# Designing a minibinder against a YjcQ family protein

The starting design is a helical minibinder of 73 residues, modelled against a YjcQ family protein from Morganellaceae. All structures and outcomes here come from computation, not measurement.

Target: MIDKFDRSLQRELLKLLYDLAPNTPEQQALNDFAEKFGSMDYLVANLQYLKGHGLIDTDFQSYIGGHVEVNTHKTKITSKGIDFLREDGGLSSVLNIQIIKIHSDTLSQLESFIIGSNMPEAEKMGLIAKLRELPASAIIHLTNELTVKAVLALPSALPLIQKYLAEMFR

Starting binder: HPLSSAEKALLSIVVLNLVNVPFSPEEVERRVREVVREASDEQIRYMMDYARRREGERARRVYRLFEYYRRRR

Backbone model:
């Protein structure tokens, strides 16, 4: 079954634009892809799809008689499209992996602090469970507050964490 | 006075925050200055050792800021 939005052809089209950057395609290259997709209308639909996902920039010109042409000089890959083609997910994915690792290290230290504090074991486990439910942004926000106060007030750090968690979970 | 495990965990969080949160360079410096102003010598040594063991230019900058402000307090 021939899919109107063929993923292999979409990837080939992205590769063309990737290889050409910062230059734009010649009309014949796009005409070749229109043939592969089955028509110019199908190529336009796929370019609209890729633009809608932020993978390319492009523009279209409508003419009397209803046909549509691609503005080749405005057709180029975006940074998101480049990242999509790269095996490691590109710069955005590498940065996101580093953020996830940083969050895990920080959460591990928050748990170590609670484990090392003087309170009943059941209360420690309750606080740790709540910390583990927080998104990375909340963990970062909590650590920003702790950074200012951690040196001054080890006795104040635990109440600050408890207050923060109570507010987050009402 | 030896640092407890709980103290070490908090001081590690301070360093991780300074290294990893995308603060402006000026904000990192301001935060390090405040931390050094209030910290004991033992706490500063722990944080400097922890920062030195981290990879990356941000960790090296944090280490150098601690070194600079420690000498000036």
């Amino acid at each position: 079954m021939i899919d109107k939005f063929d993923r292999s052809l979409q990837r080939e089209l992205l590769k063309l634009l990737y290889d050409l950057a910062p230059n734009t395609p010649e009309q014949q290259a796009l005409n070749d892809f229109a043939e592969k997709f089955g028509s110019m209308d199908y190529l336009v639909a796929n370019l609209q799809y890729l633009k809608g996902h932020g993978l390319i920039d492009t523009d279209f010109q409508s003419y009397i008689g209803g046909h549509v042409e691609v503005n080749t000089h405005k057709t180029k890959i975006t940074s998101k499209g480049i990242d999509f083609l790269r095996e490691d997910g590109g710069l955005s994915s590498v940065l996101n992996i580093q953020i996830i690792k940083i969050h895990s290290d920080t959460l591990s230290q928050l748990e170590s602090f609670i484990i090392g504090s003087n309170m009943p074991e059941a209360e420690k486990m309750g606080l740790i469970a709540k910390l583990r439910e927080l998104p990375a942004s909340a963990i970062i926000h909590l650590t920003n507050e702790l950074t200012v106060k951690a040196v001054l007030a080890l006795p104040s750090a635990l109440p600050l964490i408890q207050k923060y968690l109570a507010e987050m979970f009402r | 006075h030896p640092l407890s495990s709980a103290e070490k965990a908090l001081l590690s969080i301070v360093v991780l925050n300074l290294v990893n949160v995308p603060f402006s360079p000026e904000e990192v410096e301001r935060r390090v200055r405040e931390v050094v102003r209030e910290a004991s010598d033992e706490q500063i040594r722990y944080m400097m050792d922890y920062a030195r063991r981290r990879e990356g230019e941000r960790a090296r900058r944090v280490y150098r800021l601690f070194e600079y402000y420690r000498r000036r307090r």

The binder's first helix supplies most of the interface. Its A6, A9 and L10 gather around target F113, I13 rests on target Q109, L110 and T143, and N17 hydrogen-bonds to target T143, N144 and T147. The second helix reaches target V151 and L152, while binder R54 forms a salt bridge with target D105.

Mutations always belong to the binder. Each variant is built on and compared with the current lead, initially the starting design.

## I13H + R31Q

I13 packs against target Q109, L110 and T143, while R31, in the second helix, grazes target N144, T147 and V148. The pair is predicted to be very harmful, and no reliable binding pose emerges. A polar ring may suit the partly hydrophobic site of I13 poorly, though R31Q could also contribute.

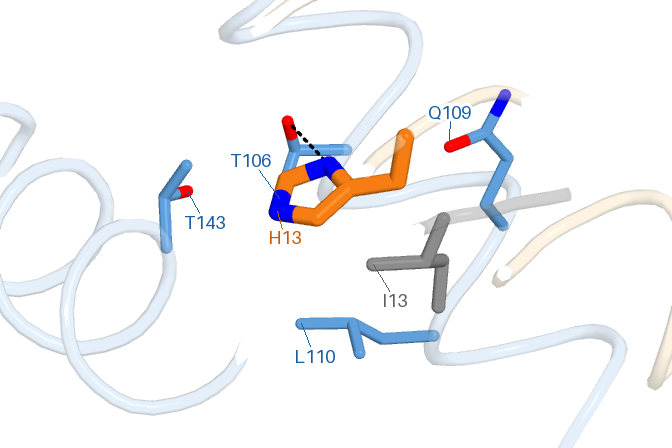
I13H beside target Q109, L110 and T143, with the old side chain gray, the new one orange and target residues blue. Dashes in these pictures mark polar contacts in a single prediction; the text counts only contacts that most of the models share.

## E7A + A39M

E7, in the first helix, lies against target L154, and loop residue A39 against target V151. These mutations are predicted to be harmful. Both contacts fade: alanine probably lacks the reach of glutamate, and the longer methionine finds no extra packing.

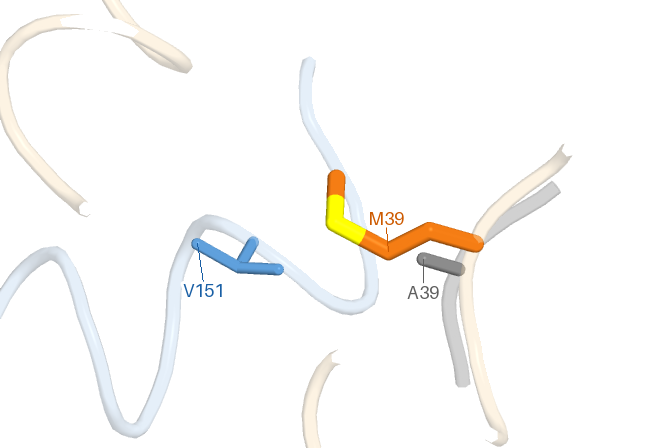
A39M with target V151.

## F23K + E34L

Loop residue F23 brushes target N144, and E34, in the second helix, has no lasting target contact. The change is predicted to be helpful, making this variant the current lead. K23 hydrogen-bonds to N144, whose amide is a natural partner for an amine. That may explain the gain despite several lost contacts, including the R54 salt bridge, but L34 could matter even without a steady contact.

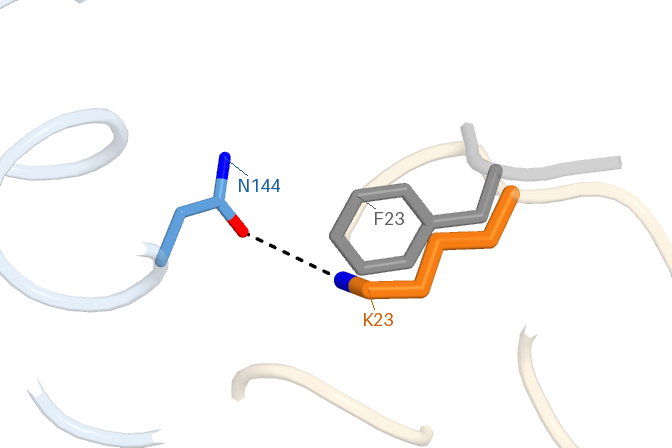
F23K with target N144.

## A9S + L16K

In the first helix, A9 sits on target S112 and F113, and L16 on target D105. The prediction is that this pair is harmful. K16 gains a salt bridge to D105 and a hydrogen bond to target Q109, but S9 keeps only F113, and binder S12 loses Q109. New polar bonds may not repay the cost of shedding water and giving up packing.

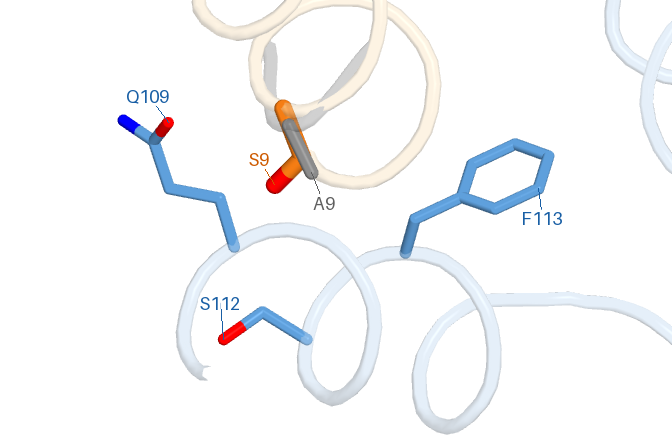
A9S among target Q109, S112 and F113.

## L11W + L16Q

L11, in the first helix, only skims target L152, whereas L16 packs on target D105. This combination is predicted to be harmful. W11 settles against target V151 and L154, but Q16 makes only glancing contact with target D105, T106 and Q109. Losing the leucine's packing plausibly outweighs what tryptophan adds.

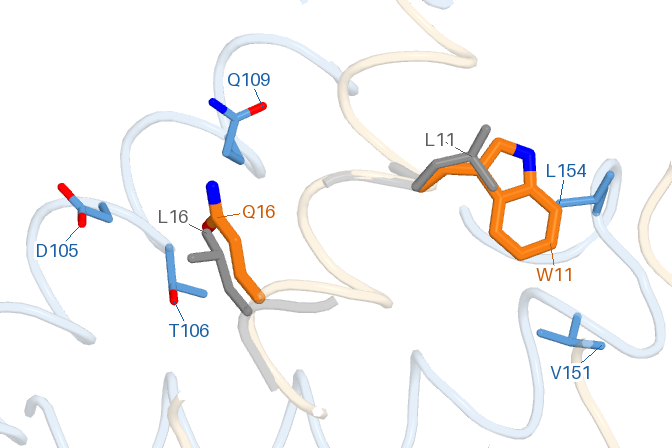
L16Q and L11W with target D105, Q109, V151 and L154, the old binder overlaid on the new pose.

## E7F + L10Y

E7 touches target L154, and L10 nestles among target F113, L154 and A157. Together the aromatic replacements are predicted to be harmful. Y10 keeps those partners, adds target A150 and hydrogen-bonds to the backbone of target L146, while F7 loses steady contact. The cost may lie in that loss or in burying a hydroxyl among hydrophobic groups.

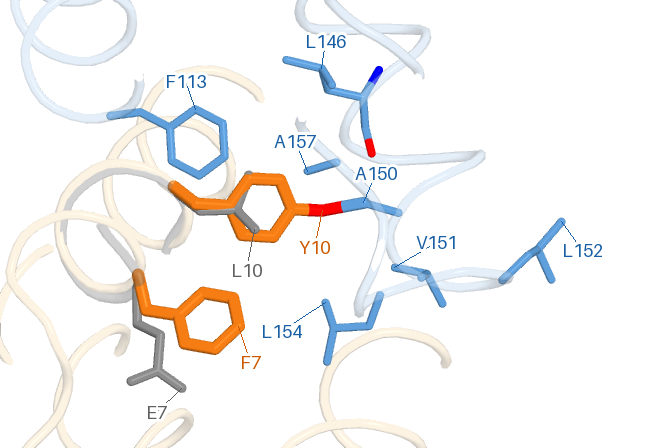
L10Y and E7F with target F113, L146, A150, L154 and A157.

## A9M + L16I

A9 again starts on target S112 and F113, and L16 on target D105. Here the predicted effect is strongly harmful. Both new residues keep the same partners and the R54 salt bridge returns, although binder A6 leaves target G116. The contacts hardly explain so large a drop; methionine may crowd the helix, or branched isoleucine may suit it less well.

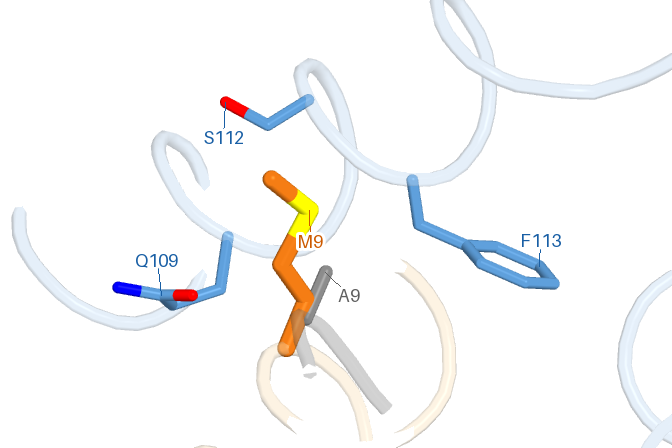
A9M near target Q109, S112 and F113.

## L10I + I13L

This swap alters L10, on target F113, L154 and A157, and I13, on target Q109, L110 and T143. It is predicted to be harmful. I10 loses L154, and L13 trades T143 for target T106. The composition is unchanged, so the position of each side chain's branch probably matters.

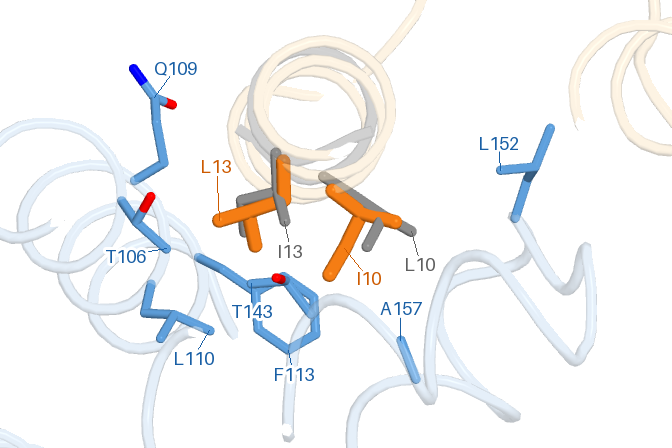
L10I and I13L with target T106, L110, F113, T143 and A157.

## I13L + Q43S

I13, on target Q109, L110 and T143, now changes alongside Q43, a third-helix residue that grazes target L152. The pair is predicted to be harmless, with no clear gain, so the current lead stays. L13 again shifts toward target T106, and S43 has no steady partner. Leucine seems acceptable at 13, pointing to L10I as the likelier problem in the previous variant.

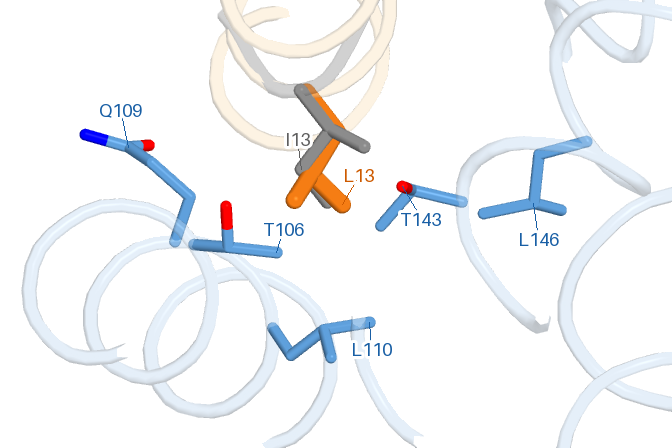
I13L among target T106, Q109, L110 and T143.

## A6S + L11Y

A6 lies against target F113 and G116, while L11 brushes target L152. These mutations are predicted to be harmless but no improvement, and are not kept. S6 stays on F113 and hydrogen-bonds to the target backbone at F113, G116 and S117; Y11 merely skims target A150. Serine is probably small enough to fit, with its new bonds roughly replacing those to water.

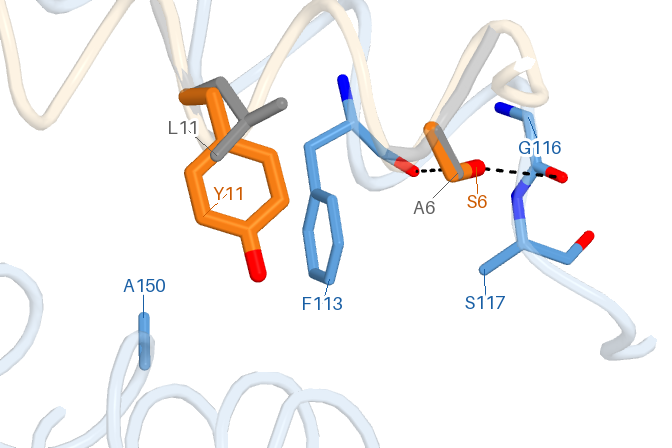
A6S and L11Y with target F113, G116, S117 and A150, the old binder overlaid on the new pose.

## N17W + E38I

N17 hydrogen-bonds to target T143 and N144 and packs on T143 and T147, whereas E38, in the second helix, hardly reaches target L152. The variant is predicted to be severely harmful and yields no dependable pose. N17W is the stronger suspect, since it replaces a compact, well-paired amide with a bulky ring.

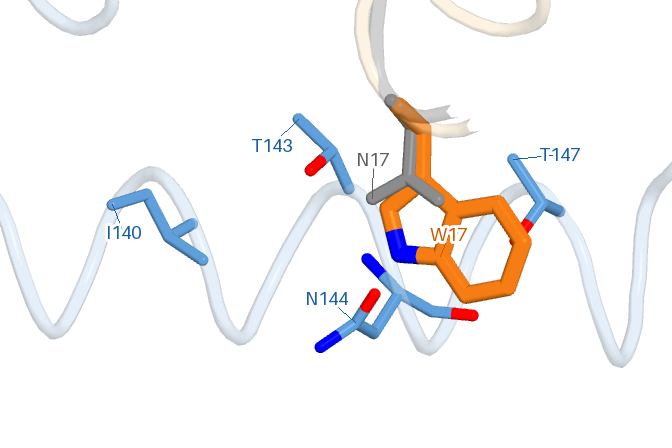
N17W with target T143, N144 and T147, the variant overlaid on the earlier pose.

## V14I + P22S

V14, in the first helix, rests on target T147, and loop residue P22 has no regular partner. The pair is predicted to be helpful and joins the current lead. I14 extends to target V151, S22 grazes target I140, and binder V19 and V21 now pack on target I102 and I99, respectively, as N20 and V21 give up earlier contacts. Extra hydrophobic reach, a loop freed from proline, or both could account for the gain.

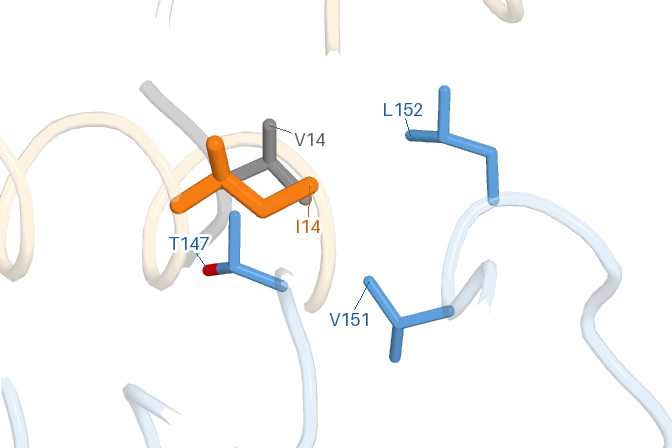
V14I with target T147, V151 and L152.

## L10F + I13L

In the current lead, L10 contacts target L146 and A157, and I13 target Q109, L110 and T143. The change is predicted to be harmless, leaving the lead in place. F10 adds target F113, A150 and L154, and L13 adds T106, but binder N17 loses its hold on T143. Broader packing may be offset by that lost polar contact.

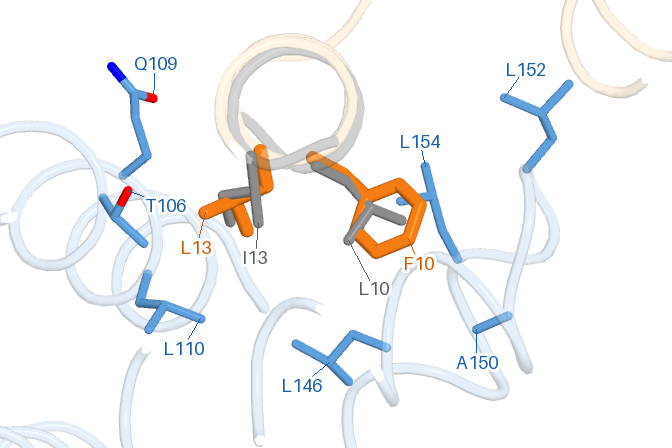
L10F and I13L with target T106, L110, L146, A150 and L154.

## A39W + R54D

A39 now just touches target L152, and loop residue R54 is salt-bridged to target D105. This pair is predicted to be very harmful. W39 packs on target A150, V151 and L154 and hydrogen-bonds to the V151 backbone, but D54 loses the bridge. An earlier lead improved without that bridge, so repulsion from D105 or displacement by tryptophan may add to the cost.

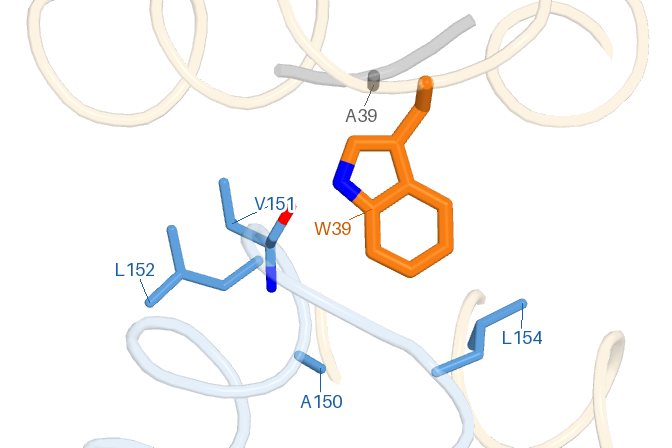
A39W with target A150, V151, L152 and L154.

## S12Y + I13Y

S12 leans on target Q109, which I13 also touches along with target L110 and T143. Introducing both tyrosines is predicted to be highly harmful, with no convincing pose. As with histidine, a ring at 13 may not fit, though Y12 could share the blame.

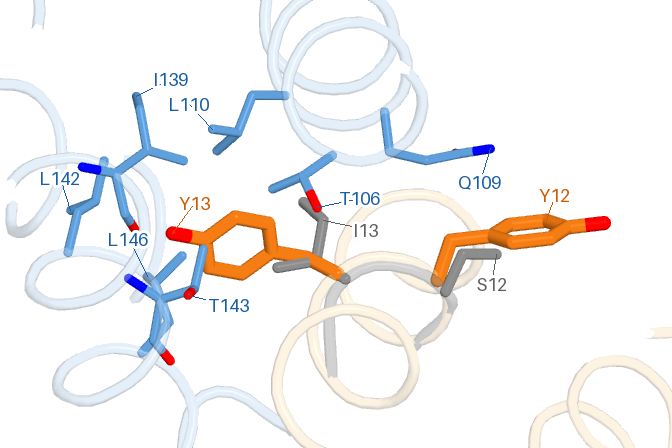
I13Y and S12Y with target Q109, L110, T143 and L146, the variant overlaid on the earlier pose.

## A6F + L11F

A6 now packs on target F113 and L154, and L11 skims target L152. The predicted result is strongly harmful, and the binder has no well-defined placement. Because a ring at 11 was tolerated in A6S + L11Y, crowding at position 6 is the likelier cause.

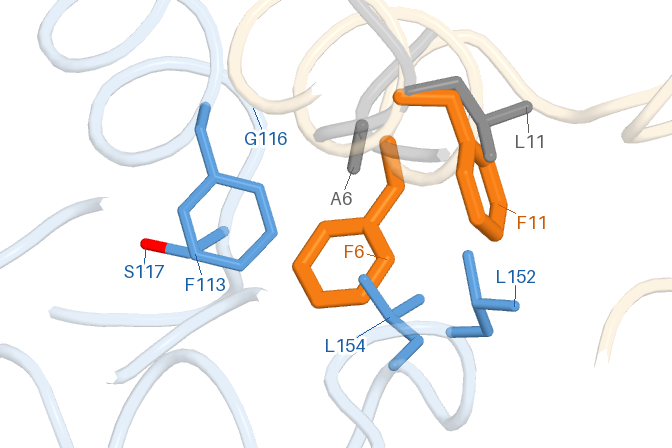
A6F and L11F with target F113, G116, L152 and L154, the variant overlaid on the earlier pose.

## A6G + S12D

A6 contacts target F113 and L154, and S12 contacts target Q109. These substitutions are predicted to be harmful. D12 keeps its packing and gains a hydrogen bond to Q109, but G6 scarcely reaches F113. Glycine removes a packing methyl group and tends to loosen helices, which may explain the decline.

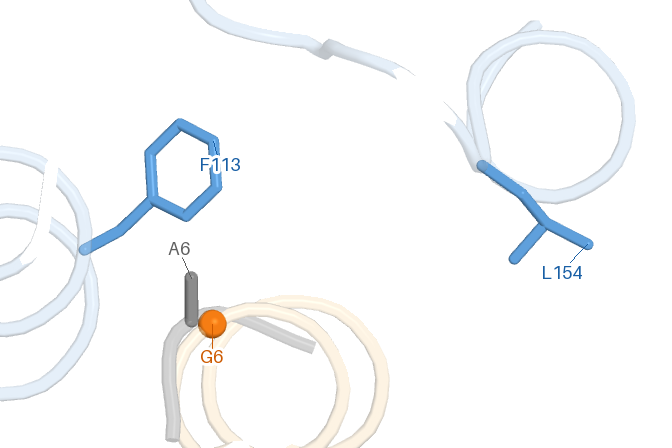
A6G with target F113 and L154.

## I13V + E26K

I13 sits on target Q109, L110 and T143, while E26, in the second helix, makes no steady contact. The pair is predicted to be helpful and becomes the current lead. V13 keeps the same partners, and K26 stays off the interface. Binder N17 gains packing on target T147, L34 reaches target V148, and R31 bonds to the side chain of target N144 instead of its backbone. Valine may let the helices seat more closely, though the charge reversal could also contribute.

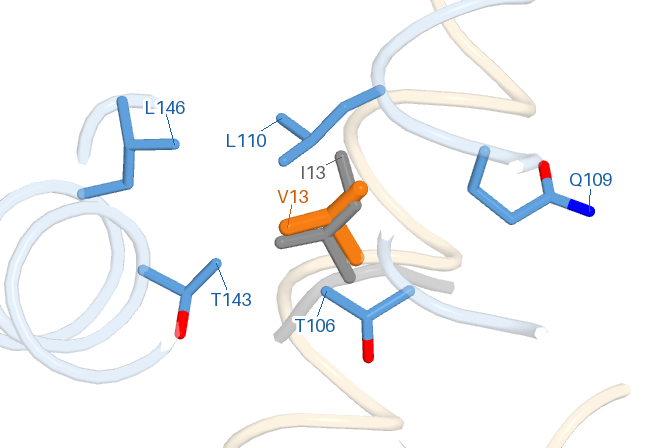
I13V among target T106, Q109, L110, T143 and L146.

## What the target wants

The best design carries I13V + V14I + P22S + F23K + E26K + E34L. It is predicted to be far better than the start, with a confidently modelled interface.

Final binder: HPLSSAEKALLSVIVLNLVNVSKSPKEVERRVRLVVREASDEQIRYMMDYARRREGERARRVYRLFEYYRRRR

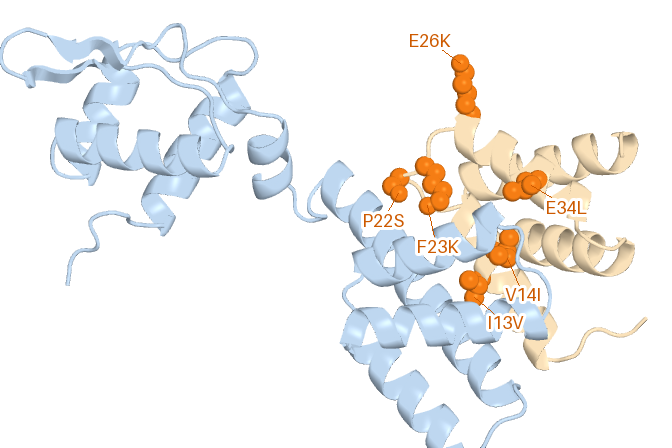
The final complex, with the target pale blue, the binder pale orange and the changed side chains as orange spheres.

Since mutations came in pairs, preferences at single positions remain inferences. The predictions favor a closely fitted first helix: alanine or serine at 6, alanine at 9, and leucine or phenylalanine at 10, all near target F113. Position 13 suits an aliphatic residue against target Q109, L110 and T143, with valine in the best design. Isoleucine at 14 and leucine at 16 are also favored, as is keeping E7 beside target L154.

On the polar side, the predictions favor N17 bonding to target T143, N144 and T147, with K23 and R31 also engaging N144 and R54 facing target D105. They disfavor rings at 6, 13 and 17, glycine at 6, bulk at 9 and 39, polar replacements at 16, and an acid at 54. Added contacts alone do not ensure better predicted binding, especially when existing packing is lost.